# Reshaping a minibinder against a Geobacillus methyltransferase family protein

A phenylalanine on a beta strand lies at the heart of this site, ringed by other hydrophobic side chains, with charged residues farther out. It belongs to the target, a methyltransferase family protein from a Geobacillus species, and the binder is a 78-residue minibinder. Structures and binding changes alike are computed, not measured, and reflect how a structure prediction model judges each variant's interface.

Target sequence: MDIGCGIGAETYFMAQNGLITTGIDISEIAINLAENRYKHENMTFKCCNLQNTGVNSNSVDFVNDRGTFQHLFTDQEQLAWLKEIKRIIKPGGWLFLRGIYSENPFPHYISPTLRGTISGYILGLNKDRVTNILGNDFDIVYARKIPWINDNSKMDGYMVLARRKGNESKLSFITK

Starting binder: MDFELSEDSDADDIVDAFRVRVIKKILRTGDLDKIEQAMEILSAFIEIFPYIKKYDDDDDLDPFKELYKAFVKKLDEV

A model of the two together, with the target as the first chain:
């Protein structure tokens, strides 16, 4: 599943690689453009709220969030995102989360890049924030700051791969 | 079959295509050490590619498509 799929390019690449993929976005305009531009038998686009996708619980092997979570500025929005993501991902399924790296605890403005990165207000990703939001429900398998270069400033990305914890039958208690 | 880069692929398409290959590797393997290695390979590819894009003013991406193929080969060895 591709959350905040926009005009659908990454969703389409996943479908071309044999993944059965659904791209979701709250923007009906973006979904209409994606559906008109991209056709593939393995691919579906859906206009819905990211907090209530209508997708069945425990039905998704892999969730991709590229730059969508960083626009959720309030604890309520972030917890609603977490609740929905956790609900739809199968136990042992994956979350791939990517965004702008920042230690700034507040939403702040970023400028466009040569890669066509969206300008606007973001709430940055860092180790502590990712651990605090995901650590109870996910095992963080990979989390790294990735250096980027753009025309106007050096900007770092943050790339996270996390695996949804199984049911409580897998004892997570650490004795040592 | 795996996605092949087209003649019209740009630098961002190349990065996106490689990322999707890493996603497929994650889904196909249950070995956490191999998954971490695949993620390190992805990180290395992402770190290098912006430098390559800086020199892509002539729309000739053939060297970068060769870099993609080399990274795909490295990924397949994991």
């Amino acid at each position: 599943m591709d959350i905040g799929c926009g005009i659908g390019a990454e969703t389409y690449f996943m479908a071309q690689n044999g993944l059965i993929t659904t791209g979701i976005d709250i923007s009906e305009i973006a979904i209409n453009l994606a559906e008109n531009r991209y056709k593939h038998e393995n691919m579906t686009f859906k206009c819905c709220n990211l907090q209530n996708t209508g997708v069945n619980s425990n039905s998704v092997d892999f969730v991709n969030d590229r730059g969508t979570f960083q626009h959720l500025f309030t604890d309520q929005e972030q917890l609603a995102w977490l609740k929905e993501i956790k609900r739809i991902i199968k136990p042992g399924g994956w979350l791939f989360l990517r965004g702008i790296y920042s230690e700034n605890p507040f939403p702040h403005y970023i400028s466009p890049t040569l890669r066509g990165t969206i300008s606007g207000y973001i709430l940055g990703l860092n180790k502590d924030r990712v651990t605090n939001i995901l650590g109870n429900d996910f095992d963080i398998v990979y989390a790294r700051k990735i250096p980027w270069i753009n025309d106007n400033s050096k900007m770092d990305g943050y790339m996270v791969l996390a695996r949804r914890k199984g049911n409580e039958s897998k004892l997570s208690f650490i004795t040592k | 079959m795996d996605f092949e880069l087209s003649e019209d692929s740009d630098a961002d398409d190349i990065v996106d295509a490689f990322r999707v290959r890493v996603i497929k590797k994650i889904l196909r393997t249950g070995d956490l050490d191999k998954i971490e290695q695949a993620m390190e390979i992805l990180s290395a590819f992402i770190e290098i590619f912006p430098y390559i894009k800086k020199y892509d003013d002539d729309d000739d991406l053939d060297p970068f498509k060769e870099l993609y193929k080399a990274f795909v080969k490295k990924l397949d060895e994991v």

That phenylalanine is target F96, which the binder touches with R19 and I23 from helix 1 and M39 and L42 from helix 2. Helix 1 also covers target F13, while helix 2 runs past target Y142 toward I149. Each design is made from, and compared with, the best so far, called the parent sequence.

## R28->A, P50->S, D58->I

With R28->A, P50->S and D58->I, the modelled interface improves. In helix 2, P50 only grazed target I149, whereas S50 rests on target P147. Binder V15 and F49 now reach target I149, and binder K53 hydrogen bonds to its backbone. Removing a helical proline may let this end settle, but the credit could be shared: I58, in a loop, gains contact with target R115, though position 28 stays unengaged. This design becomes the parent sequence.

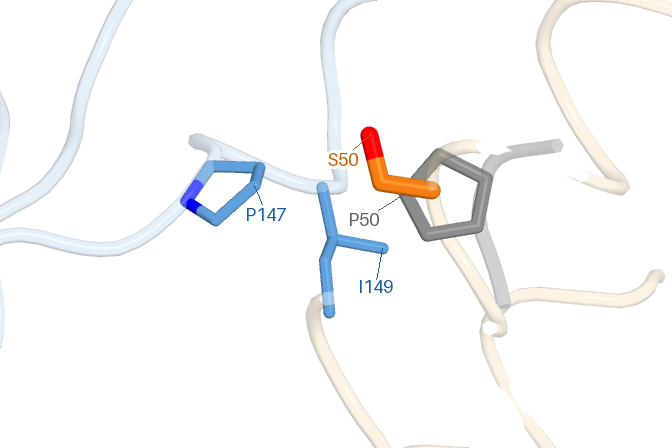
P50->S beside target P147 and I149, with the old side chain gray, the new one orange and target residues blue. Dashes in these pictures mark polar contacts in a single prediction; the discussion ignores those that don't recur across predictions.

## R19->M, V20->L, I46->V

Predicted affinity decreases with R19->M, V20->L and I46->V. In helix 1, M19 still touches target F96 and R98 but gives up arginine's salt bridge to target E10, while L20 adds target L19 to its neighbors. The shorter V46 in helix 2 keeps target I146 and loses I149 and M159. Binder D16 also loses its salt bridge to target R66, so the cost may be spread across both helices. The parent sequence stays.

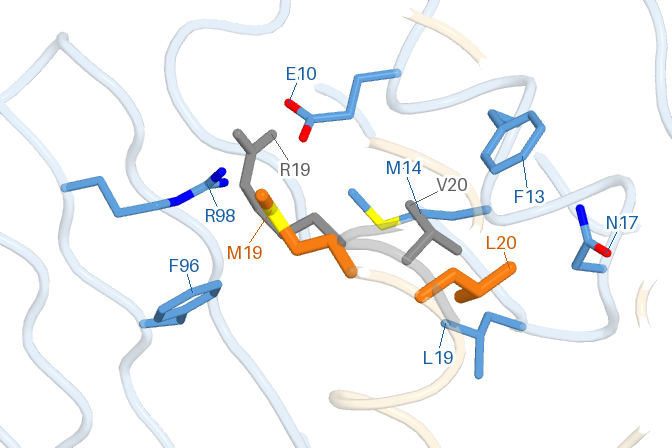
V20->L and R19->M among target E10, F13, M14, N17, F96 and R98.

## F3->V, D12->E, V20->L, I23->A

The modelled interface deteriorates sharply under F3->V, D12->E, V20->L and I23->A, and the design is dropped. No reliable placement emerges, so only the old contacts offer clues. Binder F3 and V20 lay against target F13, D12 was peripheral, and I23 covered target F62 and F96. Alanine would plausibly leave a gap over those last two rings.

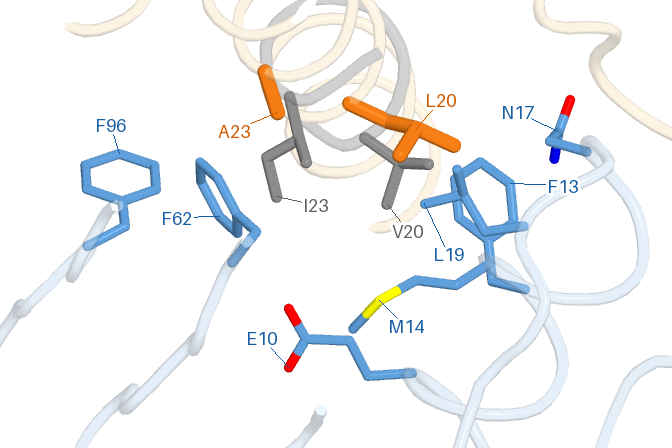
V20->L and I23->A near target F13, M14, N17, F62 and F96.

## I23->Y, L27->R, M39->E

Combining I23->Y, L27->R and M39->E decreases predicted affinity greatly, and the binder's position becomes uncertain. All three held hydrophobic contacts: I23 with target F62 and F96, L27 with target L19 and F62, and M39 with target F96, Y142, M159 and L161. Burying polar or charged groups there is probably costly. None is kept.

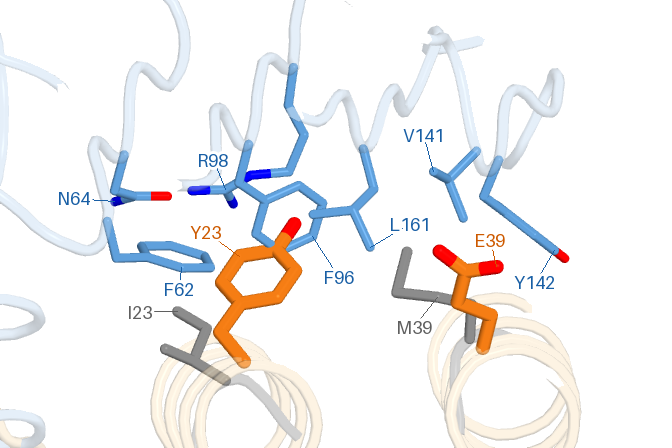
M39->E and I23->Y, laid onto the earlier design's pose, near target F62, F96, Y142 and L161.

## L32->F, E40->G, E47->Q, K53->Q

Four helix 2 substitutions, L32->F, E40->G, E47->Q and K53->Q, make the modelled interface deteriorate severely, without a dependable pose. In the parent sequence, which remains, L32 brushes target V141, E40 pairs with target R144, E47 rests on target P147 and K53 bonds to the target backbone. Glycine may weaken the helix, but the causes cannot be separated.

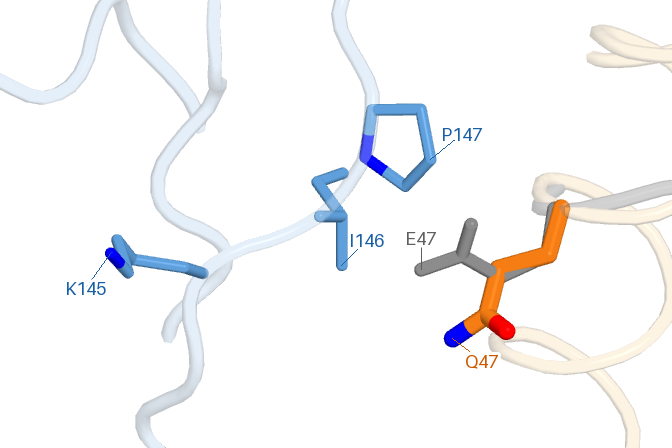
E47->Q beside target K145, I146 and P147.

## A17->I, R19->T, I26->V, M39->L

Predicted affinity increases with A17->I, R19->T, I26->V and M39->L. I17 offers a larger hydrophobic side chain to target F13. T19 stays on target F96, giving up the salt bridge to target E10 but also removing a positive charge close to target R66 and R98. V26 retains target W94 and L161, and L39 retains all of methionine's partners. Better fit and less repulsion could both contribute. All four enter the parent sequence.

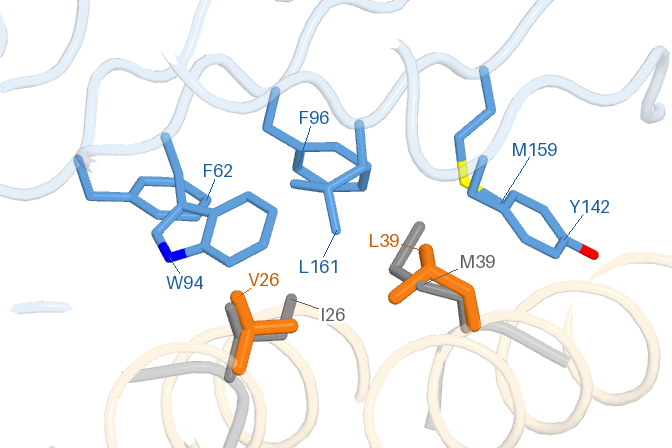
M39->L and I26->V against target W94, F96, Y142, M159 and L161.

## S6->R, S9->Y, L42->N

S6->R, S9->Y and L42->N leave predicted affinity about level. Two previously unengaged loop positions reach the target: R6 faintly, and Y9 by lying on target F13 and hydrogen bonding to Q16. In helix 2, polar N42 loosens leucine's contact with target M159, and nearby binder residues gain target W148 as contacts with P147 and I149 thin out. Gains and losses may cancel, and the parent sequence is unchanged.

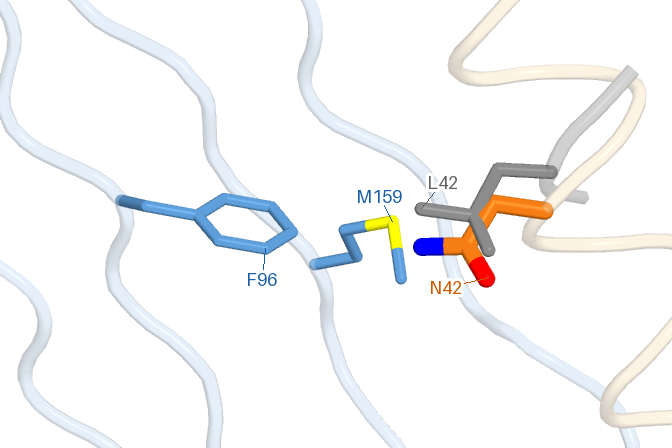
L42->N next to target F96 and M159.

## L32->V, S43->A, K53->V

The modelled interface holds steady with L32->V, S43->A and K53->V, all in helix 2. V32 hardly reaches target V141. A43 still touches target R144 but cannot hydrogen bond to Y142, and V53 loses the bond to the backbone of target I149. Both bonds look dispensable, although a new salt bridge from binder D12 to target R115 may compensate. The design is not adopted.

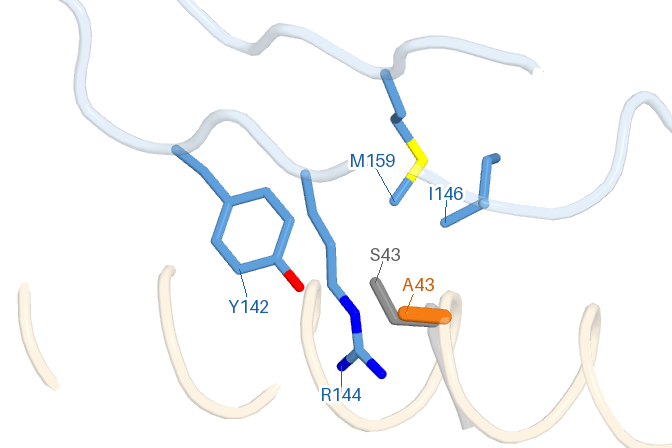
S43->A near target Y142, R144, I146 and M159.

## F3->N, V26->W, E40->V

After F3->N, V26->W and E40->V, predicted affinity decreases steeply and no trustworthy pose remains. Binder F3 had no stable contact to lose. V26 sat against target W94 and L161, where tryptophan may be too large, and valine cannot reproduce the polar bonds of E40 to target Y142 and R144. The parent sequence stands.

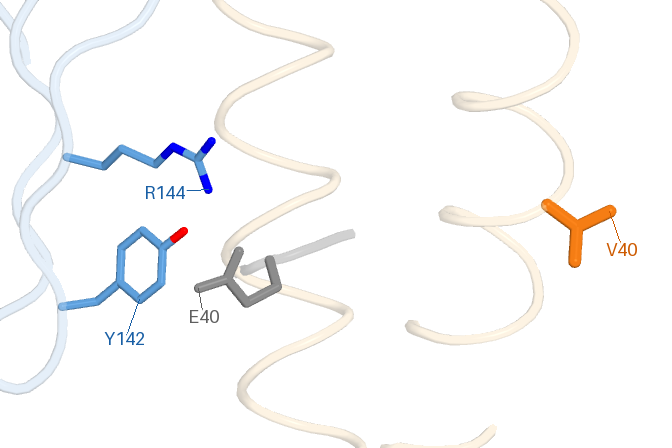
E40->V, laid onto the earlier design's pose, beside target Y142 and R144.

## D10->Y, L27->R, L32->V, I58->Y

D10->Y, L27->R, L32->V and I58->Y cause the modelled interface to deteriorate markedly. Loop positions 10 and 58 have no lasting target contact before or after, and V32 was tolerated earlier, so suspicion falls on R27. It gains a salt bridge to target D61 and keeps F62, but loses target L19, while binder V26 slips off target W94. An ion pair seems a poor trade for this hydrophobic packing, and the design is set aside.

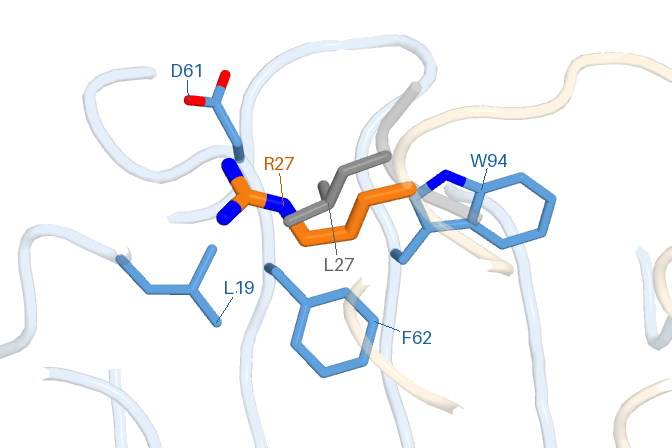
L27->R among target L19, D61, F62 and W94.

## D16->W, E40->Y, L42->M

A large decrease in predicted affinity follows D16->W, E40->Y and L42->M. In helix 1, W16 spreads over target F13, R66 and I149 but forfeits aspartate's salt bridge to R66. Y40 hydrogen bonds to target R144 and leaves Y142, while M42 adds target F96 to M159. The extra bulk apparently fails to replace the lost interactions, so nothing carries forward.

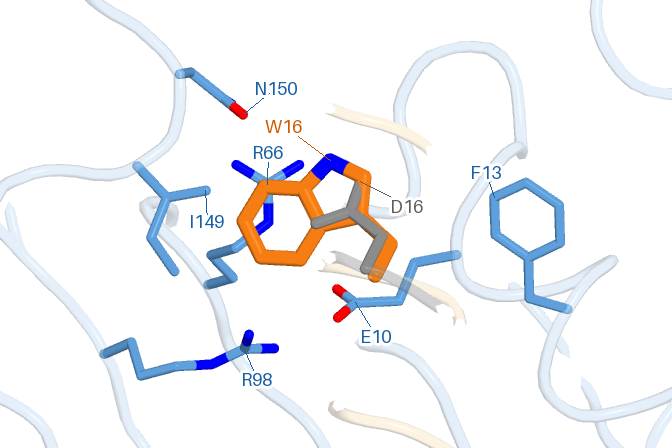
D16->W near target E10, F13, R66 and I149.

## L39->M, E40->R, K53->R

With L39->M, E40->R and K53->R, predicted affinity is essentially unchanged. M39 touches the same target residues as leucine. R40 still lies on target Y142 but loses the hydrogen bond to it and the salt bridge to target R144. R53 trades the backbone of target I149 for a salt bridge and backbone bond with D151, perhaps offsetting that loss. The salt bridge at position 40 thus appears replaceable. The parent sequence is retained.

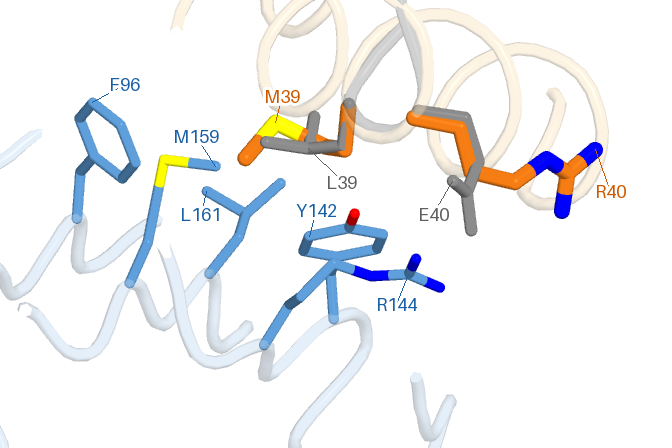
L39->M and E40->R facing target F96, Y142, R144, M159 and L161.

## L32->M, E40->F, S43->K, K54->Q

The modelled interface deteriorates heavily with L32->M, E40->F, S43->K and K54->Q. M32 keeps target V141, and position 54 remains marginal. F40 and K43, however, only skim the target strand, losing both hydrogen bonds to target Y142 and the salt bridge to R144. Binder L39 also leaves target F96 and M159, suggesting that the larger side chains prop helix 2 away from the surface. The design is discarded.

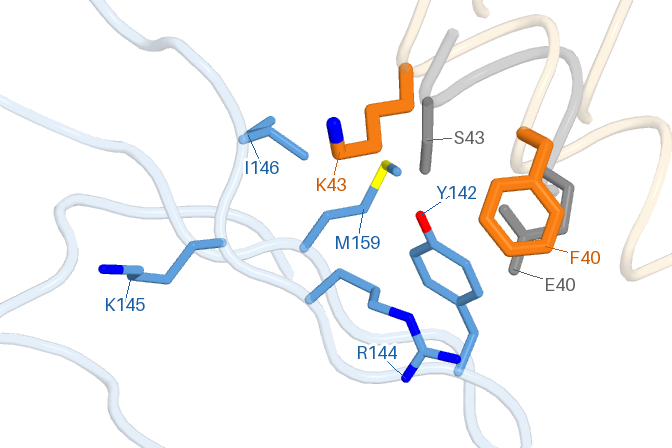
S43->K and E40->F along target Y142, R144, K145 and I146.

## F3->T, L32->I, F49->L

Predicted affinity decreases when F3->T, L32->I and F49->L are combined. Binder position 3 stays clear of the target, and I32 touches target V141 as leucine did. The visible loss is in helix 2, where L49 no longer reaches target I149. That suggests the aromatic ring's reach is useful, and the parent sequence keeps it.

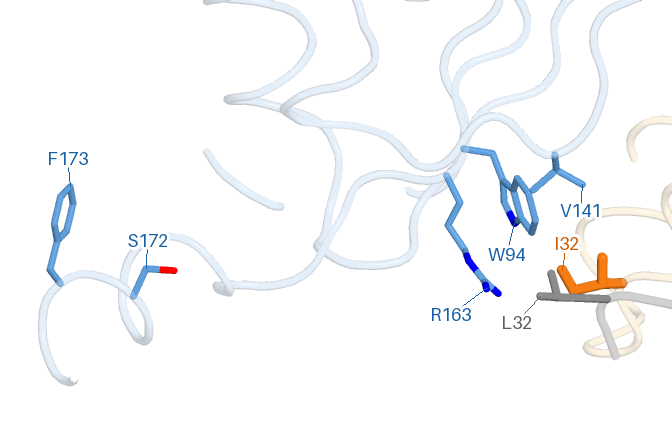
L32->I near target W94, V141 and R163.

## D10->Y, V15->I, I23->F, L39->F

D10->Y, V15->I, I23->F and L39->F decrease predicted affinity substantially. Y10 stays unengaged, and I15 preserves contact with target I149. F23 keeps isoleucine's partners and adds target M14 and N64, while F39 keeps all of leucine's. Yet binder V26 loses target L161, and K53 loses its backbone bond. Two new rings around target F96 may overfill the center, and the substitutions are not retained.

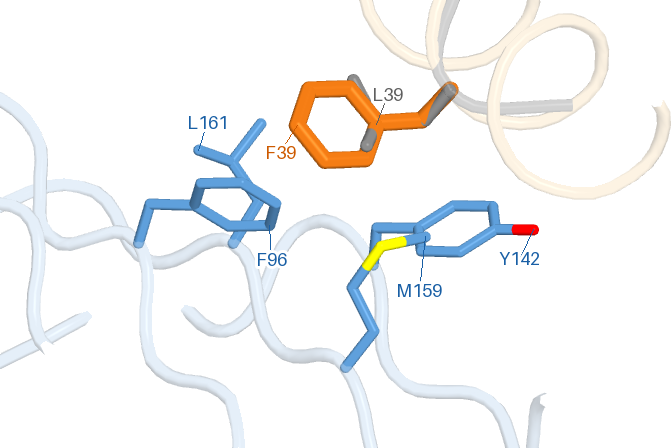
L39->F against target F96, Y142, M159 and L161.

## D16->T, K24->H, D33->K, L39->K

With D16->T, K24->H, D33->K and L39->K, the modelled interface deteriorates badly and the binder shifts. T16 trades the salt bridge to target R66 for hydrogen bonds to E10 and R98. H24 loses the bond to the backbone of target N17, and position 33 makes no contact either way. K39 abandons leucine's pocket for target V141, probably because its charge resists burial. The parent sequence is left intact.

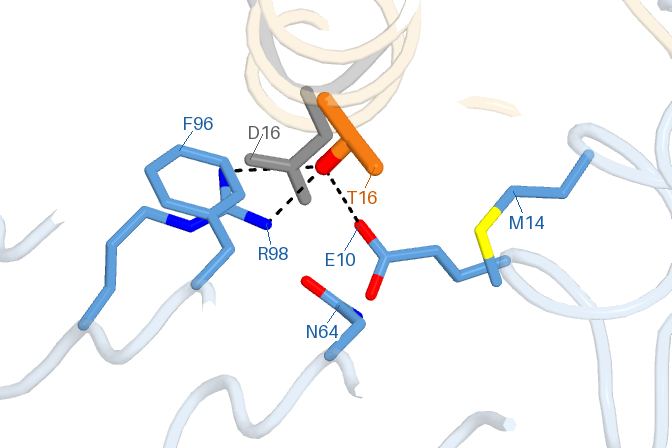
D16->T near target E10, M14 and R98, with the old binder laid onto the new pose.

## I23->L, L32->W, D33->Q, L39->V

I23->L, L32->W, D33->Q and L39->V bring a steep decrease in predicted affinity. L23 still covers target F62 and F96, W32 still meets target V141, and Q33 stays unengaged. V39 keeps only target Y142, losing F96, M159 and L161. Valine is probably too short for this pocket, although its effect is not isolated. This design is also left behind.

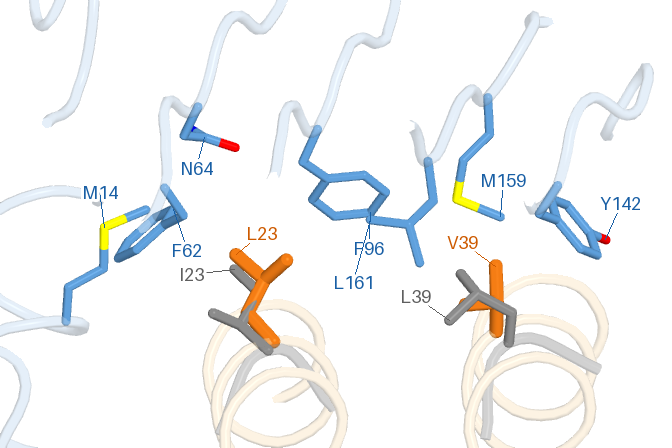
L39->V and I23->L near target F62, F96, Y142, M159 and L161.

## What this target wants from a binder

The best design carries A17->I, R19->T, I26->V, R28->A, M39->L, P50->S and D58->I. Its interface is modelled with confidence and is greatly improved over the start.

Final binder: MDFELSEDSDADDIVDIFTVRVIKKVLATGDLDKIEQALEILSAFIEIFSYIKKYDDIDDLDPFKELYKAFVKKLDEV

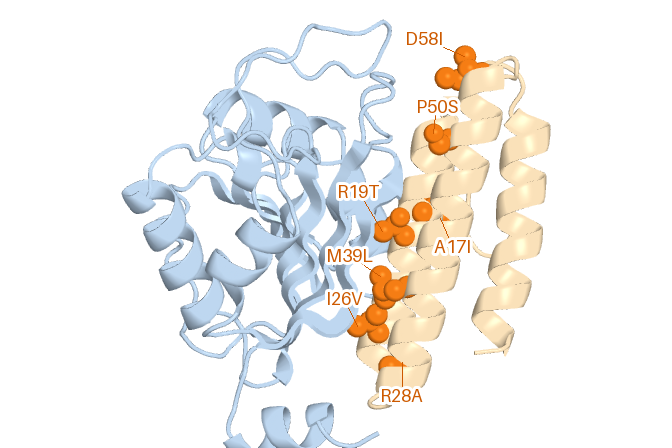
The whole final complex, with the target pale blue, the binder pale orange and side chains that differ from the start as orange spheres.

Because substitutions came in groups, the preferences at single positions are inferences. The predictions favor a closely fitted aliphatic center: binder I23 on target F62 and F96, V26 on target W94 and L161, L27 on target L19 and F62, and leucine or methionine at binder position 39, among target F96, Y142, M159 and L161.

Around it, they favor binder I17 and V20 on target F13, a small neutral residue at 19, and D16 paired with target R66. Along helix 2, they favor a long charged side chain at 40 lying on target Y142, a small one at 43, and I46, F49 and S50 against the target stretch from I146 to I149. Binder position 53 is more forgiving.

The predictions disfavor charge at binder positions 27 and 39, aromatic bulk at 16, 23, 26, 39 and 40, and shortened side chains at 23 and 39. An added contact or salt bridge seems to be worth little if it disturbs the packing around target F96.